Side-chain edits in an antibody Fv directed at a bacterial HEAT repeat-containing protein

The site on this HEAT repeat-containing protein from Pseudomonadota posed a mixed chemical problem: its largely helical surface set exposed nonpolar side chains among acidic and basic ones. A binder had to cover the former while accommodating the charges. All structures and binding effects described here were computed, and no design was made or assayed.

Target sequence: MSHYSKEELDRLLKSTDKNIVIDALMYLCFNIDDPEWIQDKCIEAIESGKDEDVRGLGITCIGHVARMYSQINRKKVMPVLEHQLSNESLSGRAQDALDDIESFVK

Starting Fv: VH: EVKLQESGGGLVQPGGSMKLSCVASGFTFSKSIMSWVRQSPEKGLEWVAEIDYKSKNYATHYAESVKGKFIISRDDSKSRLYLQMNSLRAEDTGIYYCVLRRGKDSPKFYWGQGTSVTVSS VL: DIQLTQSPAFMAASPGEKVTITCSVSSSILQLPLHWYQQKSETSPKPWIYGTSFLASGVPVRFSGSGSGTSYSLTISSMEAEDAATYYCQQSWQLPLTFGGGTKLEIK

Modelled complex:
């Protein structure tokens, strides 16, 4: 796996190939040491993504940030996750991420 | 709490057929990816098949070793997953587990207790 | 298909000893789709570590996971008798989902 910069990841996240976007999200979630930037990219994926797998991965990665850093930007993150509780396809993933936040963040 | 319970296993002769069932509770079954995984002493843990949910058009995928022999299906109204197994051979012997995940890239997998299938003369 | 090779296939450890089990992946994958299971005799596999490093509910903190690319590991910082079991790695990066061959860990 190549070492990607934030600038390269921003470009990959704009790809029309959902598999490239999915790979970029998985990479940045574990390999970029900037939790605020990671959360911003996850929120963009959830709100602007057209593909359900991309949106779902954005949700899952927010749960990862909570587990890894024990902090999240609640003001940005909570409205996004709570909105997805009403989405039949994403509600389970949204609940898992909310459980991670409750368990790992003050 | 996610609960998965398999049934339908037993002894079957080579060439025979068997249908496994898994009943699910404690989650929204109709929004989950459902899979079968089997375990044998000879091959260890082996993924068998999976079926997506309605918004993914119930897409199915099979291990090469079972293509054309096994049919995975689901009944969302009953929260049940099925595996129709045909043309069974000795190598299909094992414990069959019902497995779920909430989405394609979700890292959390939930397992049932398994049902035993023995293919023997 | 992605092959997972576990090492060692068998080991024994004394109480208090550090244990490391490795999972070698035939091509590079990301960390999120790499998981570990614990299995004891006569039971189903239990999720143990998911997403490389996240402990499943109820897993003692003496367990940890790490890795990237083609090399992943499960570590027990101080072996206890209850840790004797077979451990499996699994990838969910692509279909077919695949598992390692297992590492049987015994207590000395």
């Amino acid at each position: 796996m190549s070492h990607y910069s934030k600038e390269e990841l921003d470009r990959l996240l704009k790809s029309t190939d959902k598999n490239i976007v999915i790979d970029a999200l998985m990479y940045l979630c574990f390999n970029i040491d900037d939790p605020e930037w990671i959360q911003d990219k996850c929120i963009e994926a959830i709100e602007s993504g057209k593909d359900e797998d991309v949106r779902g991965l954005g949700i899952t990665c927010i749960g990862h940030v909570a587990r890894m850093y024990s902090q999240i930007n609640r003001k940005k993150v909570m409205p996004v996750l709570e909105h997805q509780l009403s989405n039949e396809s994403l509600s389970g993933r949204a609940q898992d991420a909310l459980d991670d936040i409750e368990s790992f963040v003050k | 709490e996610v609960k998965l319970q398999e049934s339908g296993g037993g002894l079957v002769q080579p060439g025979g057929s068997m249908k496994l069932s898994c009943v699910a509770s404690g989650f929204t079954f109709s929004k989950s990816i459902m899979s079968w995984v089997r375990q044998s002493p000879e091959k260890g843990l082996e993924w068998v098949a999976e079926i997506d949910y309605k918004s993914k058009n119930y897409a199915t995928h099979y291990a090469e070793s079972v293509k054309g022999k096994f049919i995975i299906s689901r009944d969302d109204s009953k929260s049940r997953l099925y595996l129709q197994m045909n043309s069974l051979r000795a190598e299909d012997t094992g414990i069959y587990y019902c497995v779920l995940r909430r989405g394609k890239d979700s890292p959390k997998f939930y397992w049932g207790q398994g049902t035993s299938v023995t293919v023997s003369s | 298909d992605i092959q997972l090779t576990q090492s060692p296939a068998f080991m024994a450890a004394s109480p208090g000893e550090k244990v490391t089990i490795t999972c070698s992946v035939s091509s590079s994958i990301l960390q999120l789709p790499l998981h570990w299971y614990q299995q004891k005799s006569e039971t189903s596999p239990k999720p143990w570590i998911y997403g490389t490093s996240f402990l499943a509910s109820g897993v003692p903190v003496r367990f940890s996971g790490s890795g990237s690319g083609t090399s992943y590991s499960l570590t027990i910082s101080s072996m206890e008798a209850e840790d004797a079991a077979t451990y499996y790695c699994q990838q969910s990066w692509q279909l077919p989902l695949t598992f390692g061959g297992g590492t049987k860990l015994e207590i000395k």

Binder residues are marked HC (heavy chain) or LC (light chain), and numbering is sequential along each chain. Each candidate was made from, and compared with, the best design so far, initially the starting Fv.

The first candidate combined HC Tyr53Ile with LC Phe54Tyr. Predicted binding was much weaker, and no reliable pose emerged. HC Tyr53 had hydrogen-bonded to target Glu52, which isoleucine cannot do, while LC Phe54 had rested against target His64 and Arg67. Either edit could have been responsible.

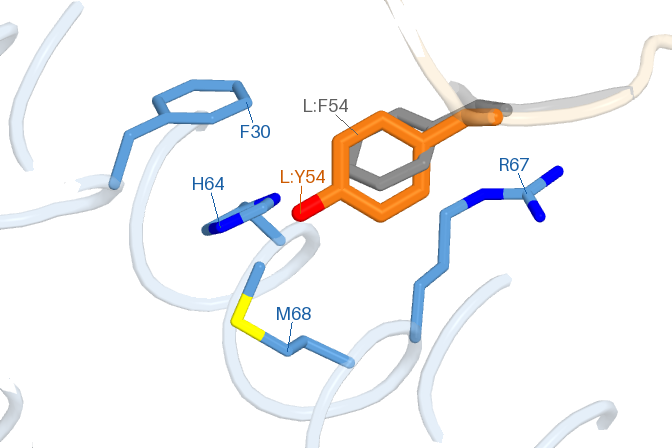
LC Phe54Tyr overlaid on the earlier pose near target His64 and Arg67, with the old side chain gray, the new one orange and target residues blue. Dashes in these pictures mark polar contacts in a single prediction; the discussion ignores those that don't recur across predictions.

HC Ser55Glu with HC Arg102Met also gave far weaker predicted binding, without a dependable pose. Methionine could not keep the arginine's salt bridge to target Asp96, and the new glutamate may have been repelled by nearby target Glu52.

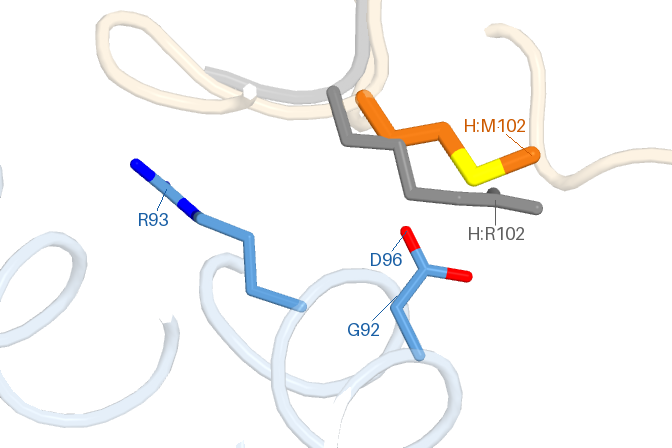
HC Arg102Met overlaid on the earlier pose near target Gly92, Arg93 and Asp96.

Pairing HC Lys31Thr with LC Phe54Met strengthened predicted binding. Threonine traded a salt bridge with target Glu88 for a hydrogen bond to its backbone. The flexible methionine, in CDR-L2, kept target His64 and Arg67 and also reached Met68. Elsewhere, HC Arg102 gained a hydrogen bond to the target Gly92 backbone. Both edits were carried forward, their separate contributions unresolved.

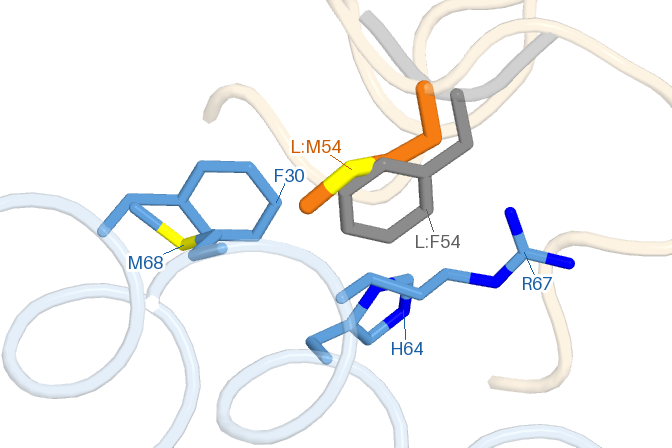
LC Phe54Met beside target His64, Arg67 and Met68.

With the framework edit LC Tyr50Phe, predicted binding was stronger, and the edit was kept. Both rings lay against target Arg67. The tyrosine's initial hydrogen bond to that arginine had already lapsed, so removing an unpartnered hydroxyl may have eased burial. The HC Arg102 bond to target Gly92 disappeared.

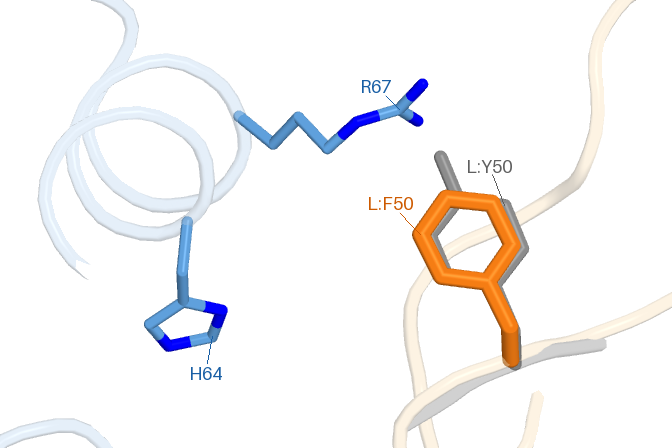
LC Tyr50Phe beside target His64 and Arg67.

HC Thr31Ser plus HC Asp105Ala weakened predicted binding sharply. Serine hydrogen-bonded to the target Glu88 backbone but lost Ser89. Alanine, in CDR-H3, met target Ile22 and Leu57 instead of Met26. LC Leu30 and Leu32 also left that methionine, suggesting poorer nonpolar coverage, although LC Gln31 now reached it.

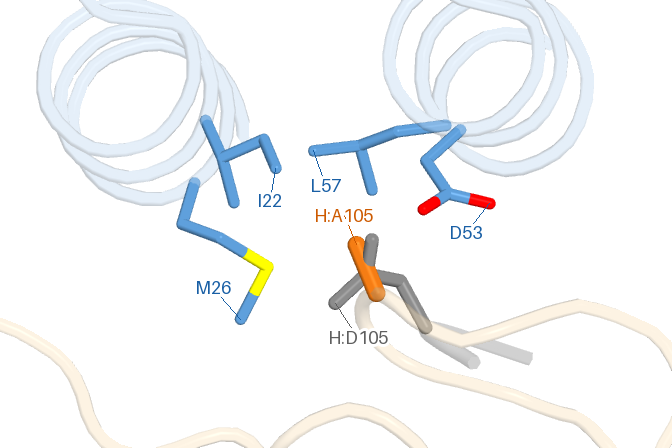
HC Asp105Ala among target Ile22, Met26 and Leu57.

When HC Asp105Ala was combined with LC Gln94Ser, predicted binding was again much weaker, with no trustworthy pose. The glutamine had made no lasting target contact, so suspicion fell on losing the aspartate beside target Met26, though that edit was never tried alone.

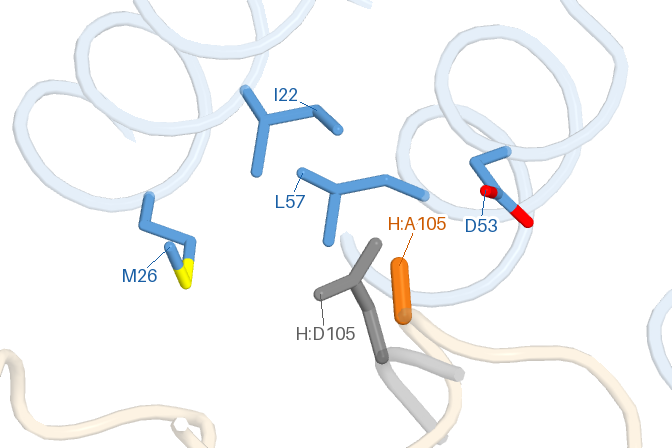
HC Asp105Ala with target Ile22, Met26, Asp53 and Leu57.

LC Leu32Gly alone made predicted binding far weaker and left the pose uncertain. This CDR-L1 leucine had covered target Met26 and Phe30. Glycine presumably left that hydrophobic patch bare and may have loosened the loop.

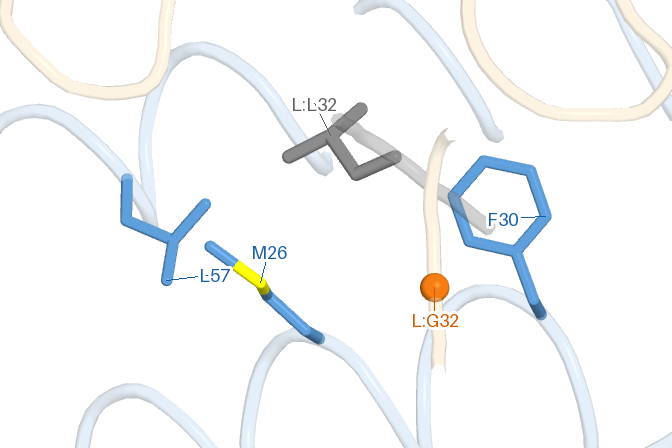
LC Leu32Gly overlaid on the earlier pose near target Met26, Phe30 and Leu57.

Predicted binding was weaker for HC Pro107Ser with LC Gln94Ser. The proline's contact with target Thr60 vanished, and neither serine engaged the target steadily. HC Asp105 reached target Leu57, but this apparently did not offset the lost packing or loop rigidity.

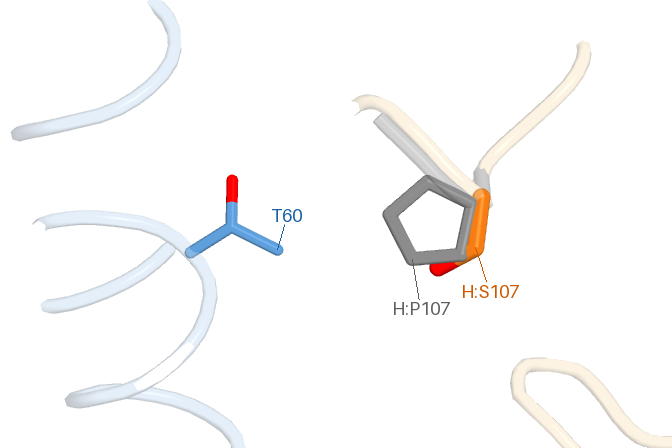
HC Pro107Ser beside target Thr60.

HC Tyr53Arg and HC Ser106Ala together left predicted binding much weaker and the pose unresolved. The CDR-H2 tyrosine had been hydrogen-bonding to both target Glu52 and Arg93, and arginine could have suited the first while repelling the second. The serine had only grazed target Thr60 and Arg93.

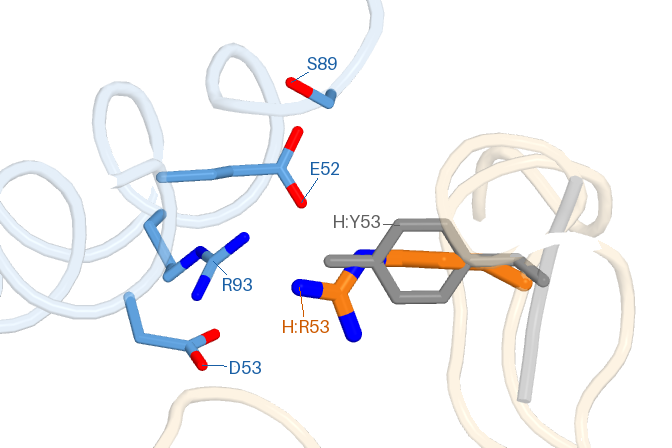
HC Tyr53Arg overlaid on the earlier pose near target Glu52 and Arg93.

For HC Tyr110Trp with LC Gly51Tyr, predicted binding was far weaker. Tryptophan, like its predecessor, only brushed target Asp96. The new LC tyrosine reached target Met26, Phe30 and His64, where glycine had scarcely met Phe30. However, HC Asp105 and LC Leu30 lost target Met26, and HC Pro107 lost Thr60, suggesting that added bulk displaced existing contacts.

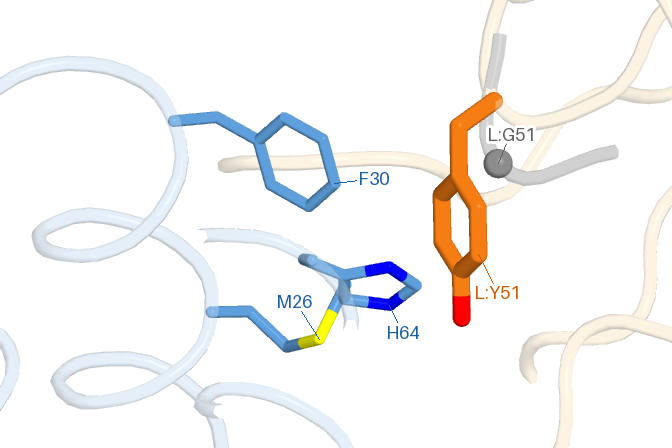
LC Gly51Tyr against target Met26, Phe30 and His64.

HC Lys108Glu with LC Ser53Trp greatly weakened predicted binding, and no credible pose remained. The charge reversal removed a like-charge pairing with target Arg67 but sacrificed a salt bridge to Asp100. Tryptophan may also have crowded target Phe30, which serine had just skimmed.

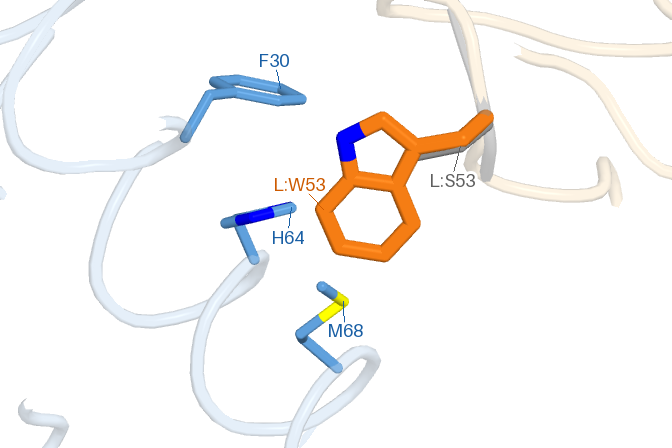
LC Ser53Trp overlaid on the earlier pose near target Phe30, His64 and Met68.

The reversion LC Met54Phe made predicted binding much weaker. The ring retained target His64 and Arg67 and added Met68 and Phe104, but the pose shifted. Despite new hydrogen bonds elsewhere, HC Arg102, Lys104 and Pro107 lost their packing on target Asp96, Asp53 and Thr60, respectively. In this background, a flexible side chain seemed to fit better than a rigid ring.

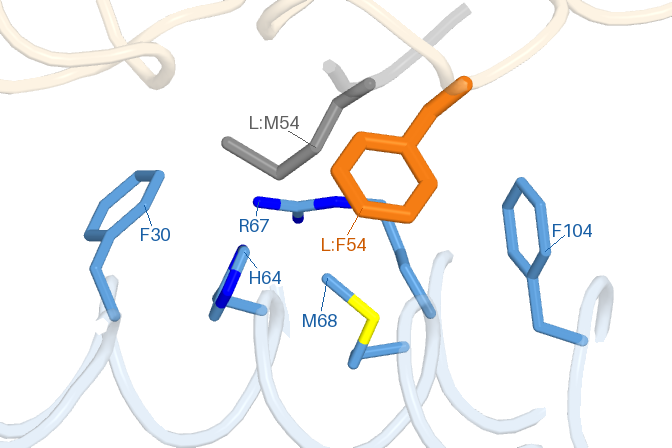
LC Met54Phe among target His64, Arg67, Met68 and Phe104.

Predicted binding weakened with HC Lys104Asn. Lysine had lain against target Asp53, whereas asparagine only brushed Arg93. The lysine's length and positive charge probably both suited this acidic spot.

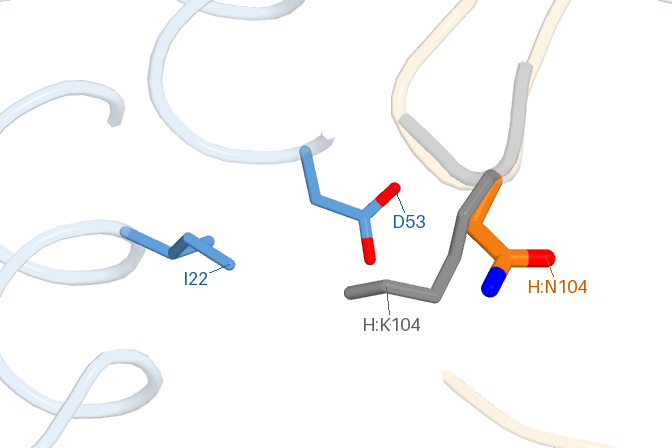
HC Lys104Asn near target Ile22 and Asp53.

HC Tyr110Asn left predicted binding essentially unchanged and was not adopted. Only a glancing contact with target Asp96 was lost, consistent with a peripheral position.

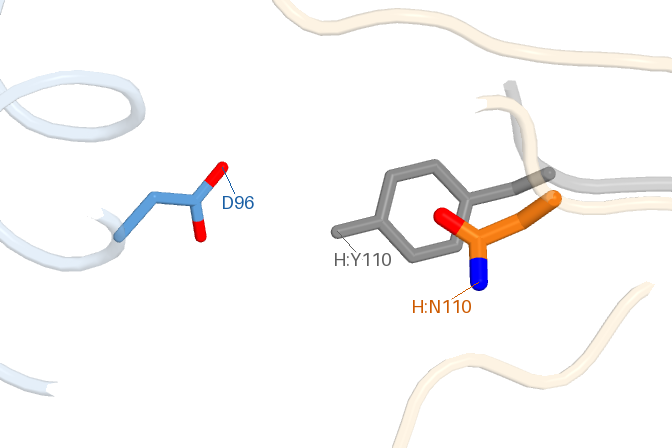
HC Tyr110Asn near target Asp96.

The candidate carrying HC Pro107Val and LC Met54Arg showed far weaker predicted binding. The pose moved, and valine lost target Thr60, barely reaching Arg67. The new arginine gave up target His64 and lay against Met68 and Arg67, where like charges may have repelled.

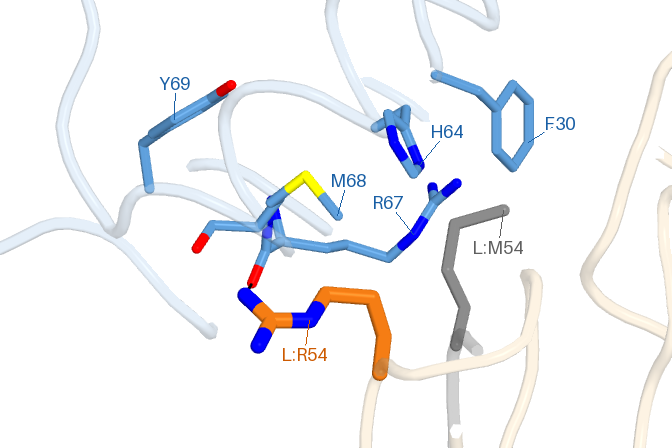
LC Met54Arg near target His64, Arg67 and Met68.

LC Leu32Trp with LC Ser53Thr yielded much weaker predicted binding and no reliable pose. Both edits added bulk near target Phe30. Taken with the glycine result, this suggested that the space over target Met26 and Phe30 suited a leucine-sized group, though threonine's share was unknown.

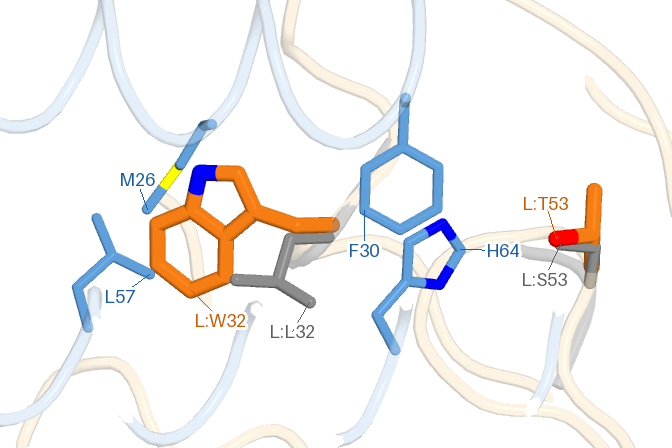
LC Leu32Trp and LC Ser53Thr overlaid on the earlier pose near target Met26, Phe30 and His64.

With HC Lys56Tyr and LC Ser53Tyr, predicted binding was far weaker. The HC edit relieved a like-charge pairing with target Lys18 but reduced the Asp53 salt bridge to a hydrogen bond. The LC tyrosine settled on target Phe30, while HC Lys104 lost target Asp53 and LC Trp93 lost Asp23. Those losses plausibly outweighed the gains.

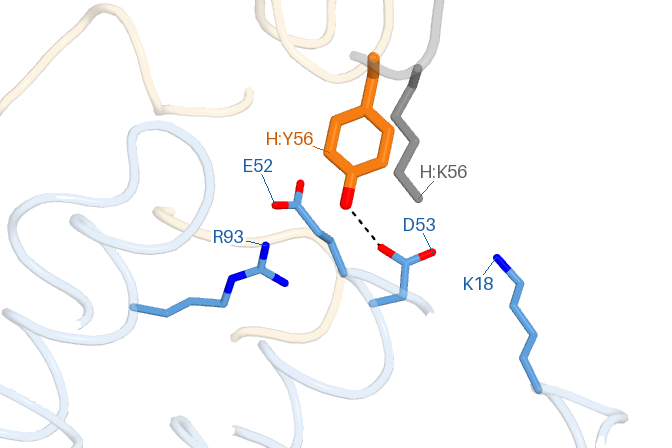
HC Lys56Tyr near target Lys18, Glu52 and Asp53.

The best design overall carried HC Lys31Thr, LC Phe54Met and LC Tyr50Phe. Its predicted binding was much stronger than that of the starting Fv, although confidence in the modelled interface was only moderate.

Final Fv: VH: EVKLQESGGGLVQPGGSMKLSCVASGFTFSTSIMSWVRQSPEKGLEWVAEIDYKSKNYATHYAESVKGKFIISRDDSKSRLYLQMNSLRAEDTGIYYCVLRRGKDSPKFYWGQGTSVTVSS VL: DIQLTQSPAFMAASPGEKVTITCSVSSSILQLPLHWYQQKSETSPKPWIFGTSMLASGVPVRFSGSGSGTSYSLTISSMEAEDAATYYCQQSWQLPLTFGGGTKLEIK

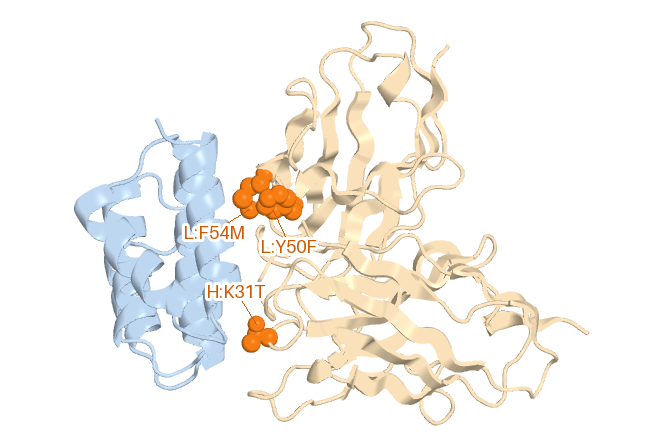
The final complex, with the target pale blue, the binder pale orange and side chains that differ from the start as orange spheres.

The predictions favored a nonpolar cover over target Met26, Tyr27 and Phe30, supplied by LC Leu30, Leu32 and Trp93, with LC Gln31 hydrogen-bonding to target Asn31. Around target His64 and Arg67, they favored uncharged packing: a ring without a hydroxyl at LC 50 and a flexible methionine at LC 54. The target's acids were best met by long cationic side chains, with HC Lys56 and Lys104 at Asp53, HC Arg102 at Asp96 and HC Lys108 at Asp100. The favored design also placed HC Tyr53 at target Glu52 and Arg93, HC Thr31 at Glu88, HC Asp105 at Met26 and HC Pro107 at Thr60. Support was firmest for LC 32, 50 and 54 and HC 104, where single edits were made. The predictions argued against removing those positive charges, stripping the leucine at LC 32, or adding aromatic bulk around target Phe30, where new contacts came with losses elsewhere.